The binder covered a patch of loops and short helices on an HNH nuclease domain-containing protein from Rhodospirillales. Prolines, leucines and other nonpolar residues shared this surface with charged aspartate, arginine and lysine side chains.

Target sequence: MDERKLKPGDPKLLAISQQGRCFYCGEPVGAKATYDHFIPQCYGGIDDIANIVLSHRRCNILKGDRLPTPDEIDSFLTLRRNARLPVWPPILALADAEEGEEWIVVARAVAAEGGWKG

Starting nanobody (VHH): QVQLVESGGGMVQPGGSLRLSCAASGFTFSDYAMSWVRRAPGKGPEWVSTIYQGGDYIYYADSVKGRFTISRDNAKNTLYLQMNSLKPEDTALYYCARITWGGLPRENYSHWGQGTQVTVSS

Predicted complex (target, then binder):
Amino acid sequence: MDERKLKPGDPKLLAISQQGRCFYCGEPVGAKATYDHFIPQCYGGIDDIANIVLSHRRCNILKGDRLPTPDEIDSFLTLRRNARLPVWPPILALADAEEGEEWIVVARAVAAEGGWKG
Amino acid sequence: QVQLVESGGGMVQPGGSLRLSCAASGFTFSDYAMSWVRRAPGKGPEWVSTIYQGGDYIYYADSVKGRFTISRDNAKNTLYLQMNSLKPEDTALYYCARITWGGLPRENYSHWGQGTQVTVSS
Repeated sequence: MDERKLKPGDPKLLAISQQGRCFYCGEPVGAKATYDHFIPQCYGGIDDIANIVLSHRRCNILKGDRLPTPDEIDSFLTLRRNARLPVWPPILALADAEEGEEWIVVARAVAAEGGWKG
Repeated sequence: QVQLVESGGGMVQPGGSLRLSCAASGFTFSDYAMSWVRRAPGKGPEWVSTIYQGGDYIYYADSVKGRFTISRDNAKNTLYLQMNSLKPEDTALYYCARITWGGLPRENYSHWGQGTQVTVSS
């Protein structure tokens, strides 16, 4: 994904929030950074800064359409809180999932319904 | 202490409108993103809408897009939800919530009061 769908200034805010580093591997991204949907669009993830991370093209490809892991969600929320960037609220529901719940089942329910189901 | 008090609920027919309010106190309202969350009888909480501090980032659940409008007045410490074209499936207890994510333990919704009941039926 290129930066054309982000608001003016969003690419700079993302880069600052991640210190110019790829969300997945932590290494600097440089000029060929990609903008990856944190919750994939196939699961209903929105095309907005609230659901976008900065990454390498290769790291984005390797991630593919998988849902984020609990550790990735924690990292995402920490970065957004520190940078005062928005978080798409279904991601917050995933973060609140009880220990031992099936992440894939909860995430699919959130993405498919556009909200939480109990 | 943080307090959130919802009001404006009631009974309406399908297609009707209601405007919910949430009065906030005990914290700097303008520093926090705010959400509406609803709970239908026998169901878990369902996120409805979120508005960020300056009103520049607004998000809706797919089930309410085009019908509901979230807004805030930071000078009055008040959050609003304008609900139009109401459907029976919108029947629920509606809560406002302050979004927090950080500190330990992590809590993404910190407070909700008793809520305000919205009932949509013929």

All structures and shifts in binding described here were computed by a model that assessed predicted interfaces; none was measured. Numbering runs sequentially along each chain rather than by an antibody scheme, and every change was made in the binder.

## Variant 1: P105F

P105F replaced a CDR3 proline that had no lasting contact with the target. Predicted affinity was higher, and this became the current lead.

F105 lay against target D96 and hydrogen-bonded to it through its own backbone. The binder shifted, bringing its L104 onto target P89 and L92 while its N108 left L92. Removing proline frees a backbone NH and loosens the loop, which may have mattered more than adding the ring.

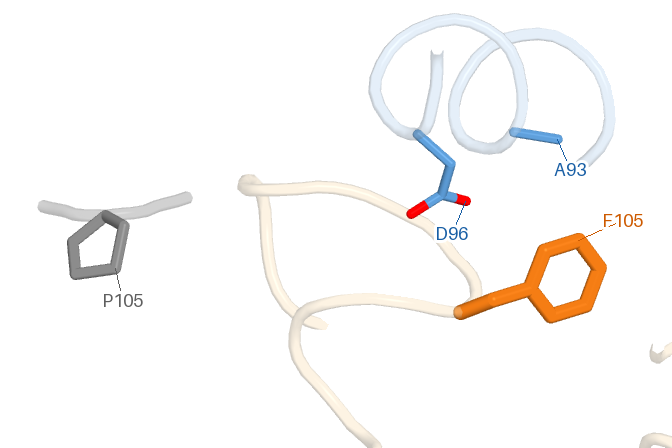
P105F beside target A93 and D96, with the old side chain (gray) overlaid on the new pose, the new side chain orange and target residues blue. Throughout, dashed lines are the polar contacts of just the one model drawn; some don't hold up in repeat predictions, and the text doesn't count them.

## Variant 2: F105W

F105W enlarged the ring resting on target D96. The change was expected to reduce affinity.

W105 met target A95 instead, and binder L104 lost its contact with target P89 and its backbone hydrogen bond to L92. The bulkier indole probably unseated this stretch of CDR3.

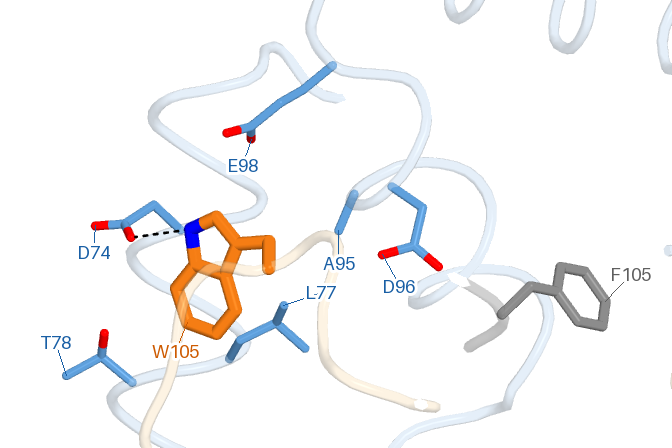
F105W near target A95, D96 and E98.

## Variant 3: Y52R, D56N, R106Y

In CDR2, Y52 had touched target P86 and hydrogen-bonded to the V87 backbone, while the backbone of binder D56 bonded to target K7. In CDR3, R106 had held target D96. With all three replaced, predicted affinity was far lower.

The binder could not be placed reliably, leaving no contacts to explain the loss.

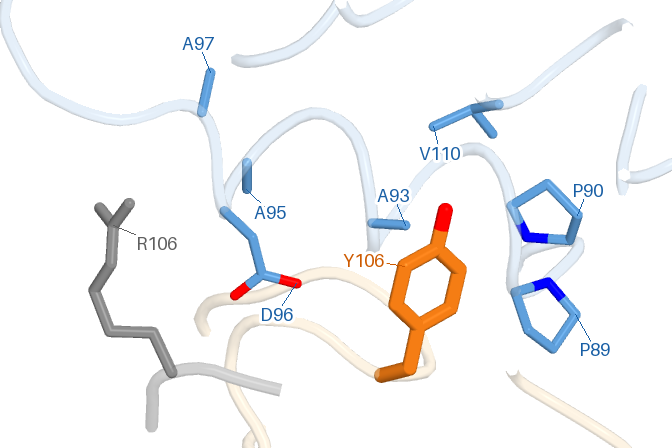
R106Y overlaid on the earlier pose, near target A93, D96 and A97.

## Variant 4: W101Y, G102L, L104F, F105G

Within CDR3, W101 had rested on target R80, R81 and V87, and G102 had grazed A95 and D96. Binder L104 had covered target P89, L92 and A93, while F105 met D96. Together, the changes were expected to reduce affinity.

The binder moved: its Y101 stayed by target R81 and V87, but F104 went to target P70, I73 and A95, and binder R106 lost its hydrogen bonds to D96. The new contacts apparently did not repay those surrendered.

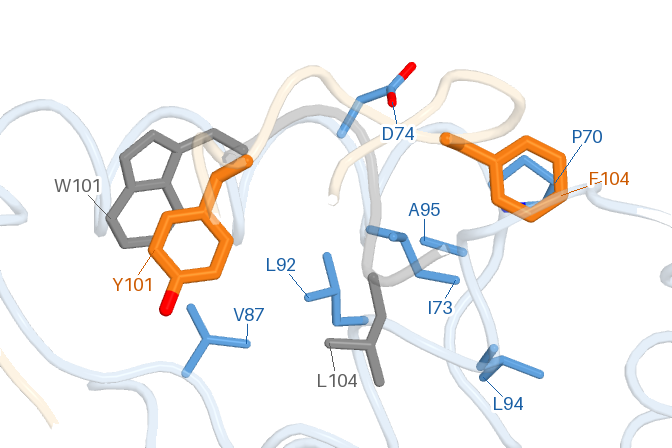
L104F and W101Y among target P70, I73, V87 and L92.

## Variant 5: W101F, G102S, E107P

These changes shrank the ring lying against target R80, R81 and V87 and replaced two CDR3 residues that only brushed the area around target D96. Predicted affinity came out higher, making this the current lead.

F101 kept the tryptophan's partners, while S102 and P107 remained peripheral. The contacts do not explain the gain, though proline may have steadied the loop.

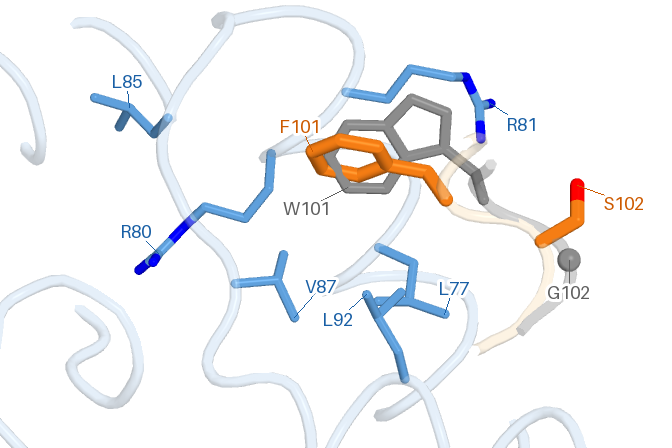
W101F and G102S beside target R80, R81 and V87.

## Variant 6: F101L, G103S, R106G

Binder F101 had sat against target R80, R81 and V87, G103 had skimmed L92, A95 and D96, and R106 had hydrogen-bonded to D96. Replacing them was expected to reduce affinity sharply.

No dependable arrangement emerged. Losing the ring and the arginine may have loosened both ends of the CDR3 contact.

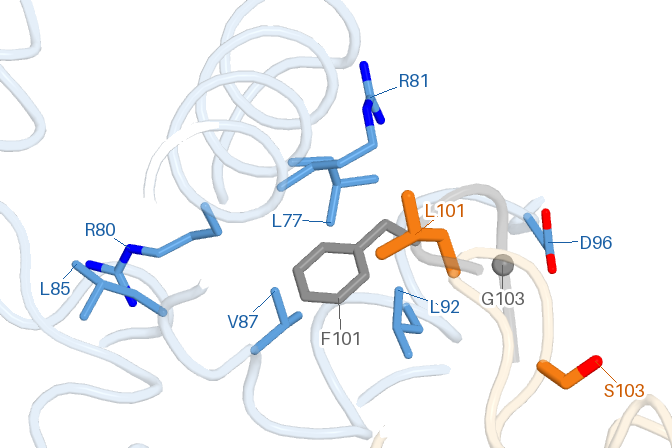
F101L and G103S with target R81, V87, L92 and D96.

## Variant 7: Y57R

Y57R replaced a CDR2 tyrosine that touched target K7, I49 and P86 and hydrogen-bonded to D10. Predicted affinity was much lower.

The binder's position became uncertain. In this background, arginine may not have made up for the lost aromatic packing, particularly beside the positive charge of target K7.

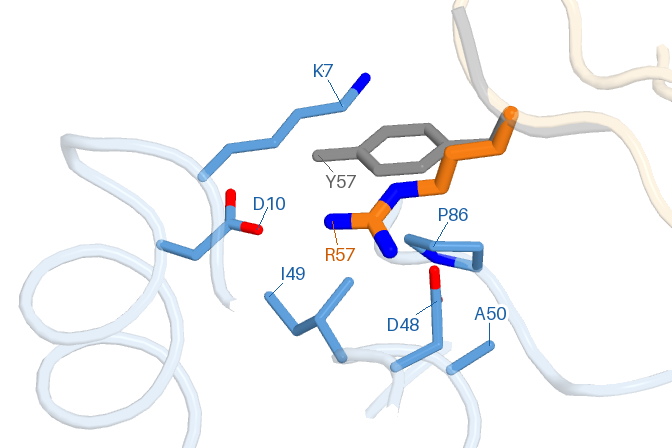
Y57R overlaid on the earlier pose, near target K7, D10, I49 and P86.

## Variant 8: I99E, L104F, F105W

In CDR3, I99 had leaned on target L92, L104 on P89, L92 and A93, and F105 on D96. This combination was expected to reduce affinity greatly.

E99 scarcely reached target L92, F104 retained only L92, and W105 moved onto P89 and L92. The backbone bonds from binder positions 104 and 105 to target D96 disappeared. Larger rings likely displaced the loop, and a carboxylate is a poor partner for leucine.

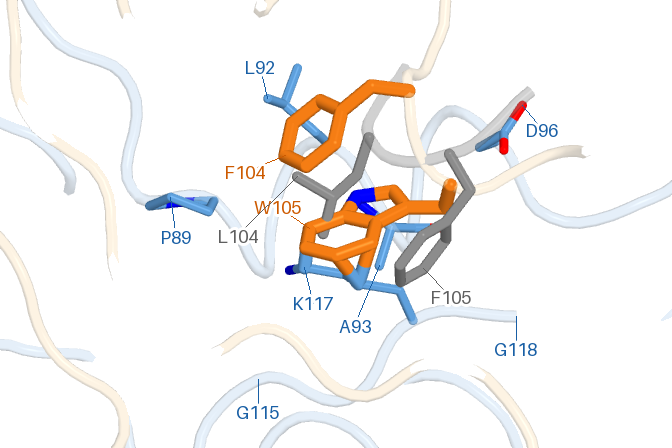
F105W and L104F against target P89, L92, A93 and D96.

## Variant 9: Y52Q, D56R, Y59S, F101L

Binder Y52 had engaged target P86 and V87, D56 had bonded to K7, and Y59 had spanned the target loops around D48 and P86. Binder F101 had met target R80, R81 and V87. The variant had far lower predicted affinity.

The model found no trustworthy placement. Removing three aromatic rings plausibly cost too much packing, though their shares cannot be separated.

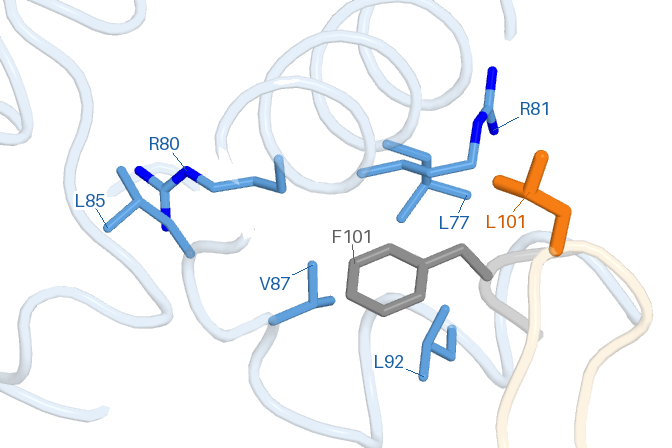
F101L overlaid on the earlier pose, beside target R80, R81 and V87.

## Variant 10: Y59A

Y59A cut back a CDR2 tyrosine that contacted target I46, D48, A50, P86, W88 and P89 and hydrogen-bonded to D48. This change alone left predicted affinity far lower.

The complex was no longer well defined. The tyrosine probably served as an anchor across separate target segments, a role that a methyl group cannot fill.

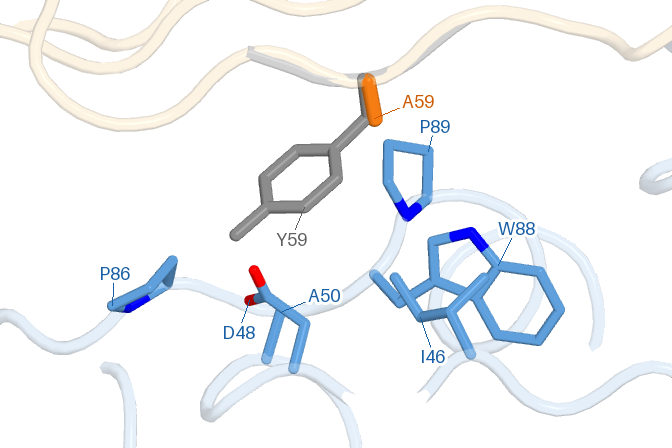
Y59A overlaid on the earlier pose, among target I46, D48, P86 and W88.

## Variant 11: G55D, Y57F, L104G, F105W

Binder G55 had no regular partner, whereas Y57 had hydrogen-bonded to target D10. Binder L104 and F105 had lined the target helix from P89 to D96. The four changes were expected to reduce affinity substantially.

No clear binding mode remained. F105W had already been unfavorable alone, and losing the tyrosine hydroxyl and leucine side chain may have added to the cost.

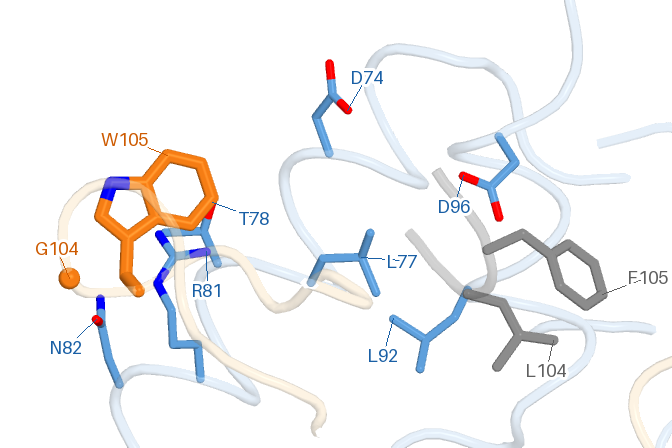
F105W and L104G overlaid on the earlier pose, with target L77, R81, L92 and D96.

## Variant 12: F29V, Y52N, I99Y, L104F

F29, in CDR1, had made no persistent target contact. Binder Y52 had met target P86 and V87, and binder I99 and L104 had shared target L92. Predicted affinity was much lower after these changes.

The modelled geometry was too doubtful to interpret. Lost CDR2 packing and crowding near target L92 were both possible causes.

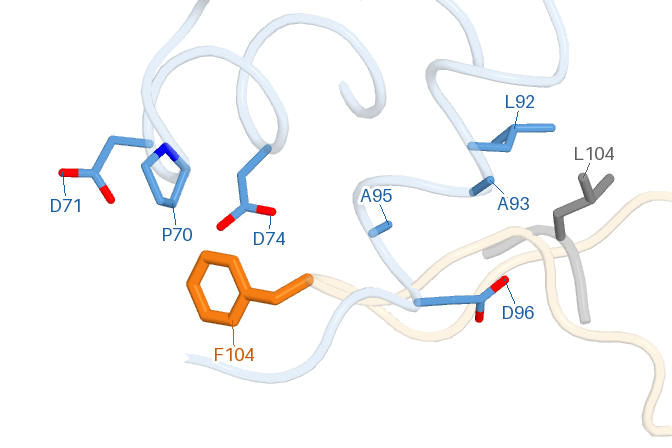
L104F overlaid on the earlier pose, near target P70, D74, L92 and A95.

## Variant 13: S30G, F101W, L104S, F105W

S30, also in CDR1, had lacked a stable partner. Binder F101 had rested by target R81, L104 by L92, and F105 by D96. The set was expected to reduce affinity severely.

The binder found no convincing position. Tryptophan at 101 had been accommodated earlier, so suspicion falls more on the polar S104 and bulky W105.

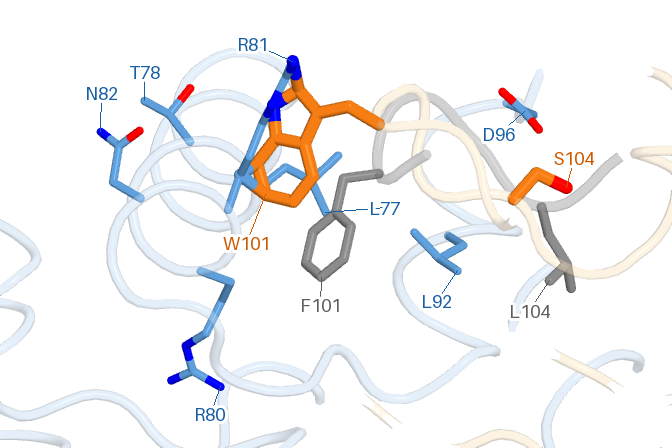
F101W and L104S with target R80, R81, L92 and D96.

## Variant 14: Y57F, G103L, F105M

Y57F removed the hydroxyl that bonded to target D10. G103L added bulk where the loop skimmed target L92, A95 and D96, and F105M replaced the ring on D96. The result was a far lower predicted affinity.

With no reliable structure the cause stayed open, although leucine may not have fitted where glycine had.

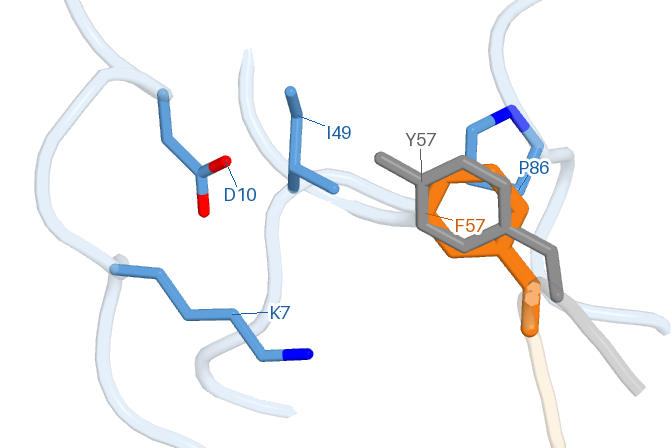
Y57F beside target K7, D10, I49 and P86.

## Variant 15: R106H

Binder R106 had lain along target D96, hydrogen-bonding through both its backbone and its side chain. Substituting histidine was expected to reduce affinity.

H106 kept only the bond from its own backbone. Shorter and mostly uncharged, histidine probably could not match arginine's reach or its attraction to the aspartate.

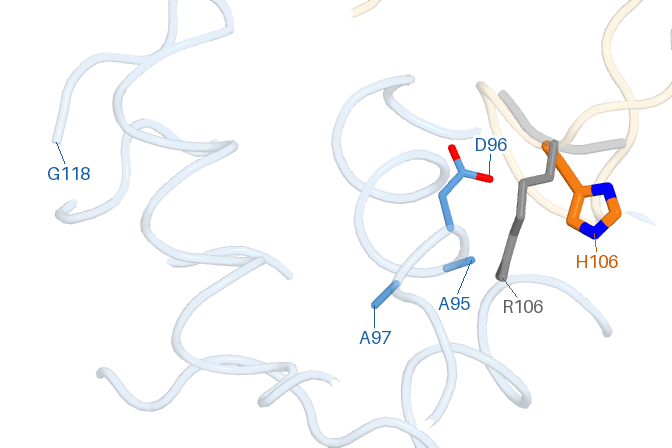
R106H near target A95, D96 and A97.

## Variant 16: Y52M, G103K, L104Y

Binder Y52 had hydrogen-bonded to the target V87 backbone, G103 had lightly touched the helix around L92, and L104 had nestled against P89, L92 and A93. Predicted affinity for the variant was far lower.

Its placement was unresolved. Methionine cannot reproduce the tyrosine's hydrogen bond, and the larger CDR3 residues may have crowded the helix.

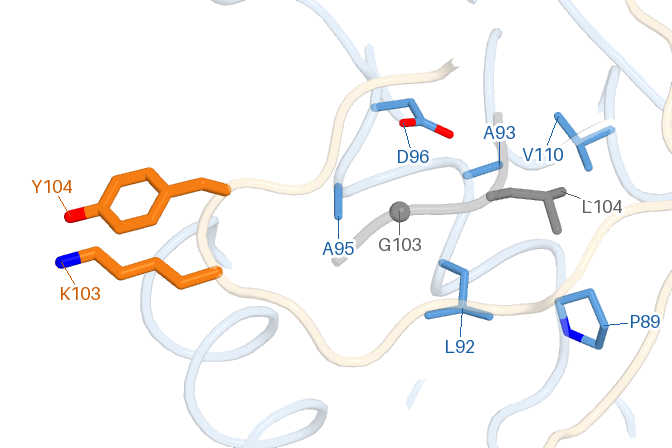
L104Y and G103K overlaid on the earlier pose, by target P89, L92 and D96.

## Variant 17: Q53W, Y57R, I99V, T100D

Neither Q53 in CDR2 nor T100 in CDR3 had consistently reached the target. Binder Y57 had contacted target K7, D10, I49 and P86, and I99 had touched L92. The combination was expected to enhance affinity and became the current lead.

W53 gained contact with target R84. R57 formed a salt bridge with target D10 and stayed against P86, despite the like charge of K7 nearby. V99 and D100 only grazed target L92 and R81, respectively, and binder F105 stopped packing against D96.

Since Y57R alone had been strongly unfavorable, its companions evidently offset or altered its effect. Tryptophan lying against arginine is a plausible source of support, but no variant isolated it.

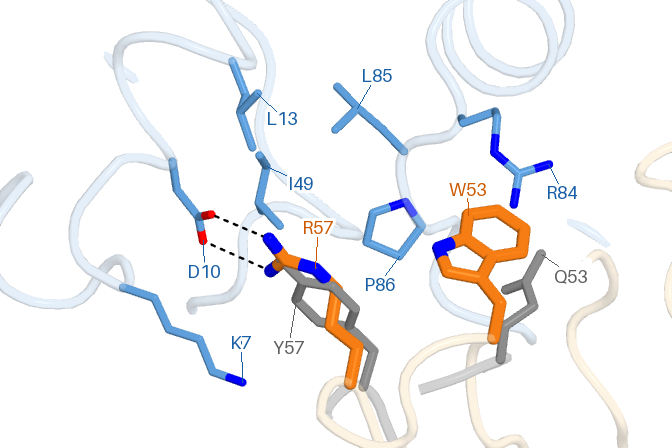
Y57R and Q53W with target K7, D10, R84 and P86.

## Variant 18: Y52W, L104Y, F105Y

Binder Y52 had touched target P86 and V87, bonding to the latter's backbone. Binder L104 had covered target P89, L92 and A93 and, like F105, made a backbone bond to D96. Predicted affinity was lower with the larger residues.

The binder shifted. W52 kept the packing but lost the hydrogen bond, Y104 met only target A95, and Y105 had no lasting partner. The helix surface seemed to suit leucine better than a ring.

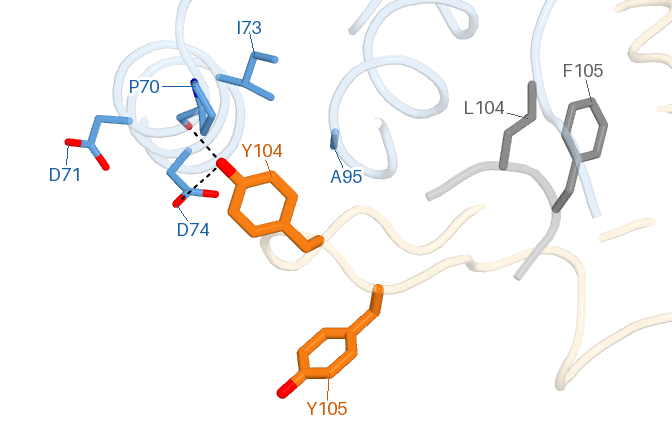
L104Y and F105Y near target P70, I73, D74 and A95.

## The resulting design

Variant 17 was the best design overall, with far higher predicted affinity than the start and a confidently modelled interface. It carried P105F from variant 1 and W101F, G102S and E107P from variant 5, along with Q53W, Y57R, I99V and T100D.

Final sequence: QVQLVESGGGMVQPGGSLRLSCAASGFTFSDYAMSWVRRAPGKGPEWVSTIYWGGDRIYYADSVKGRFTISRDNAKNTLYLQMNSLKPEDTALYYCARVDFSGLFRPNYSHWGQGTQVTVSS

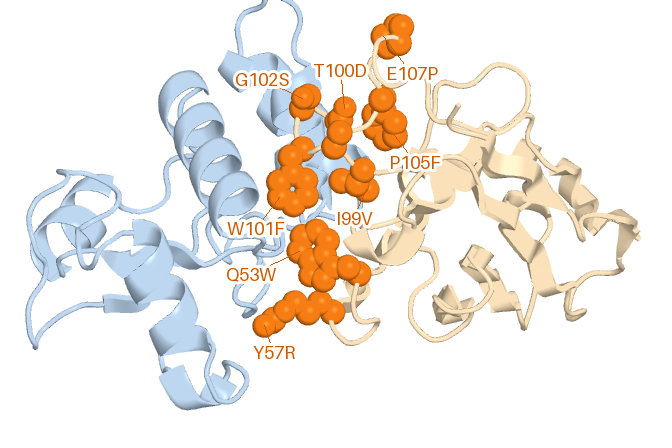
The whole final complex, with the target pale blue, the binder pale orange and side chains that differ from the start as orange spheres.

The predictions favored an aromatic CDR2 over target P86 to P89, supported by binder W47 and T50. The clearest requirement was tyrosine at binder position 59, combining broad packing with a hydrogen bond to target D48. Tyrosine at 52 also appeared valuable for its bond to the target V87 backbone, though it was never changed alone. Arginine at 57, paired with target D10, was favored only in a set that also placed tryptophan at 53 against target R84.

In CDR3, the predictions favored phenylalanine at 101 against target R80, R81 and V87, and leucine at 104 against target P89, L92 and A93. Phenylalanine at 105 and arginine at 106 completed a stretch whose backbone hydrogen-bonded to target D96.

They argued against trimming binder Y59, introducing Y57R alone, or using proline or tryptophan at 105 or histidine at 106. Every variant that replaced binder G103 or L104 also had lower predicted affinity, although other changes always came along. In this part of the loop, keeping the backbone close to target D96 appeared to matter more than adding bulk.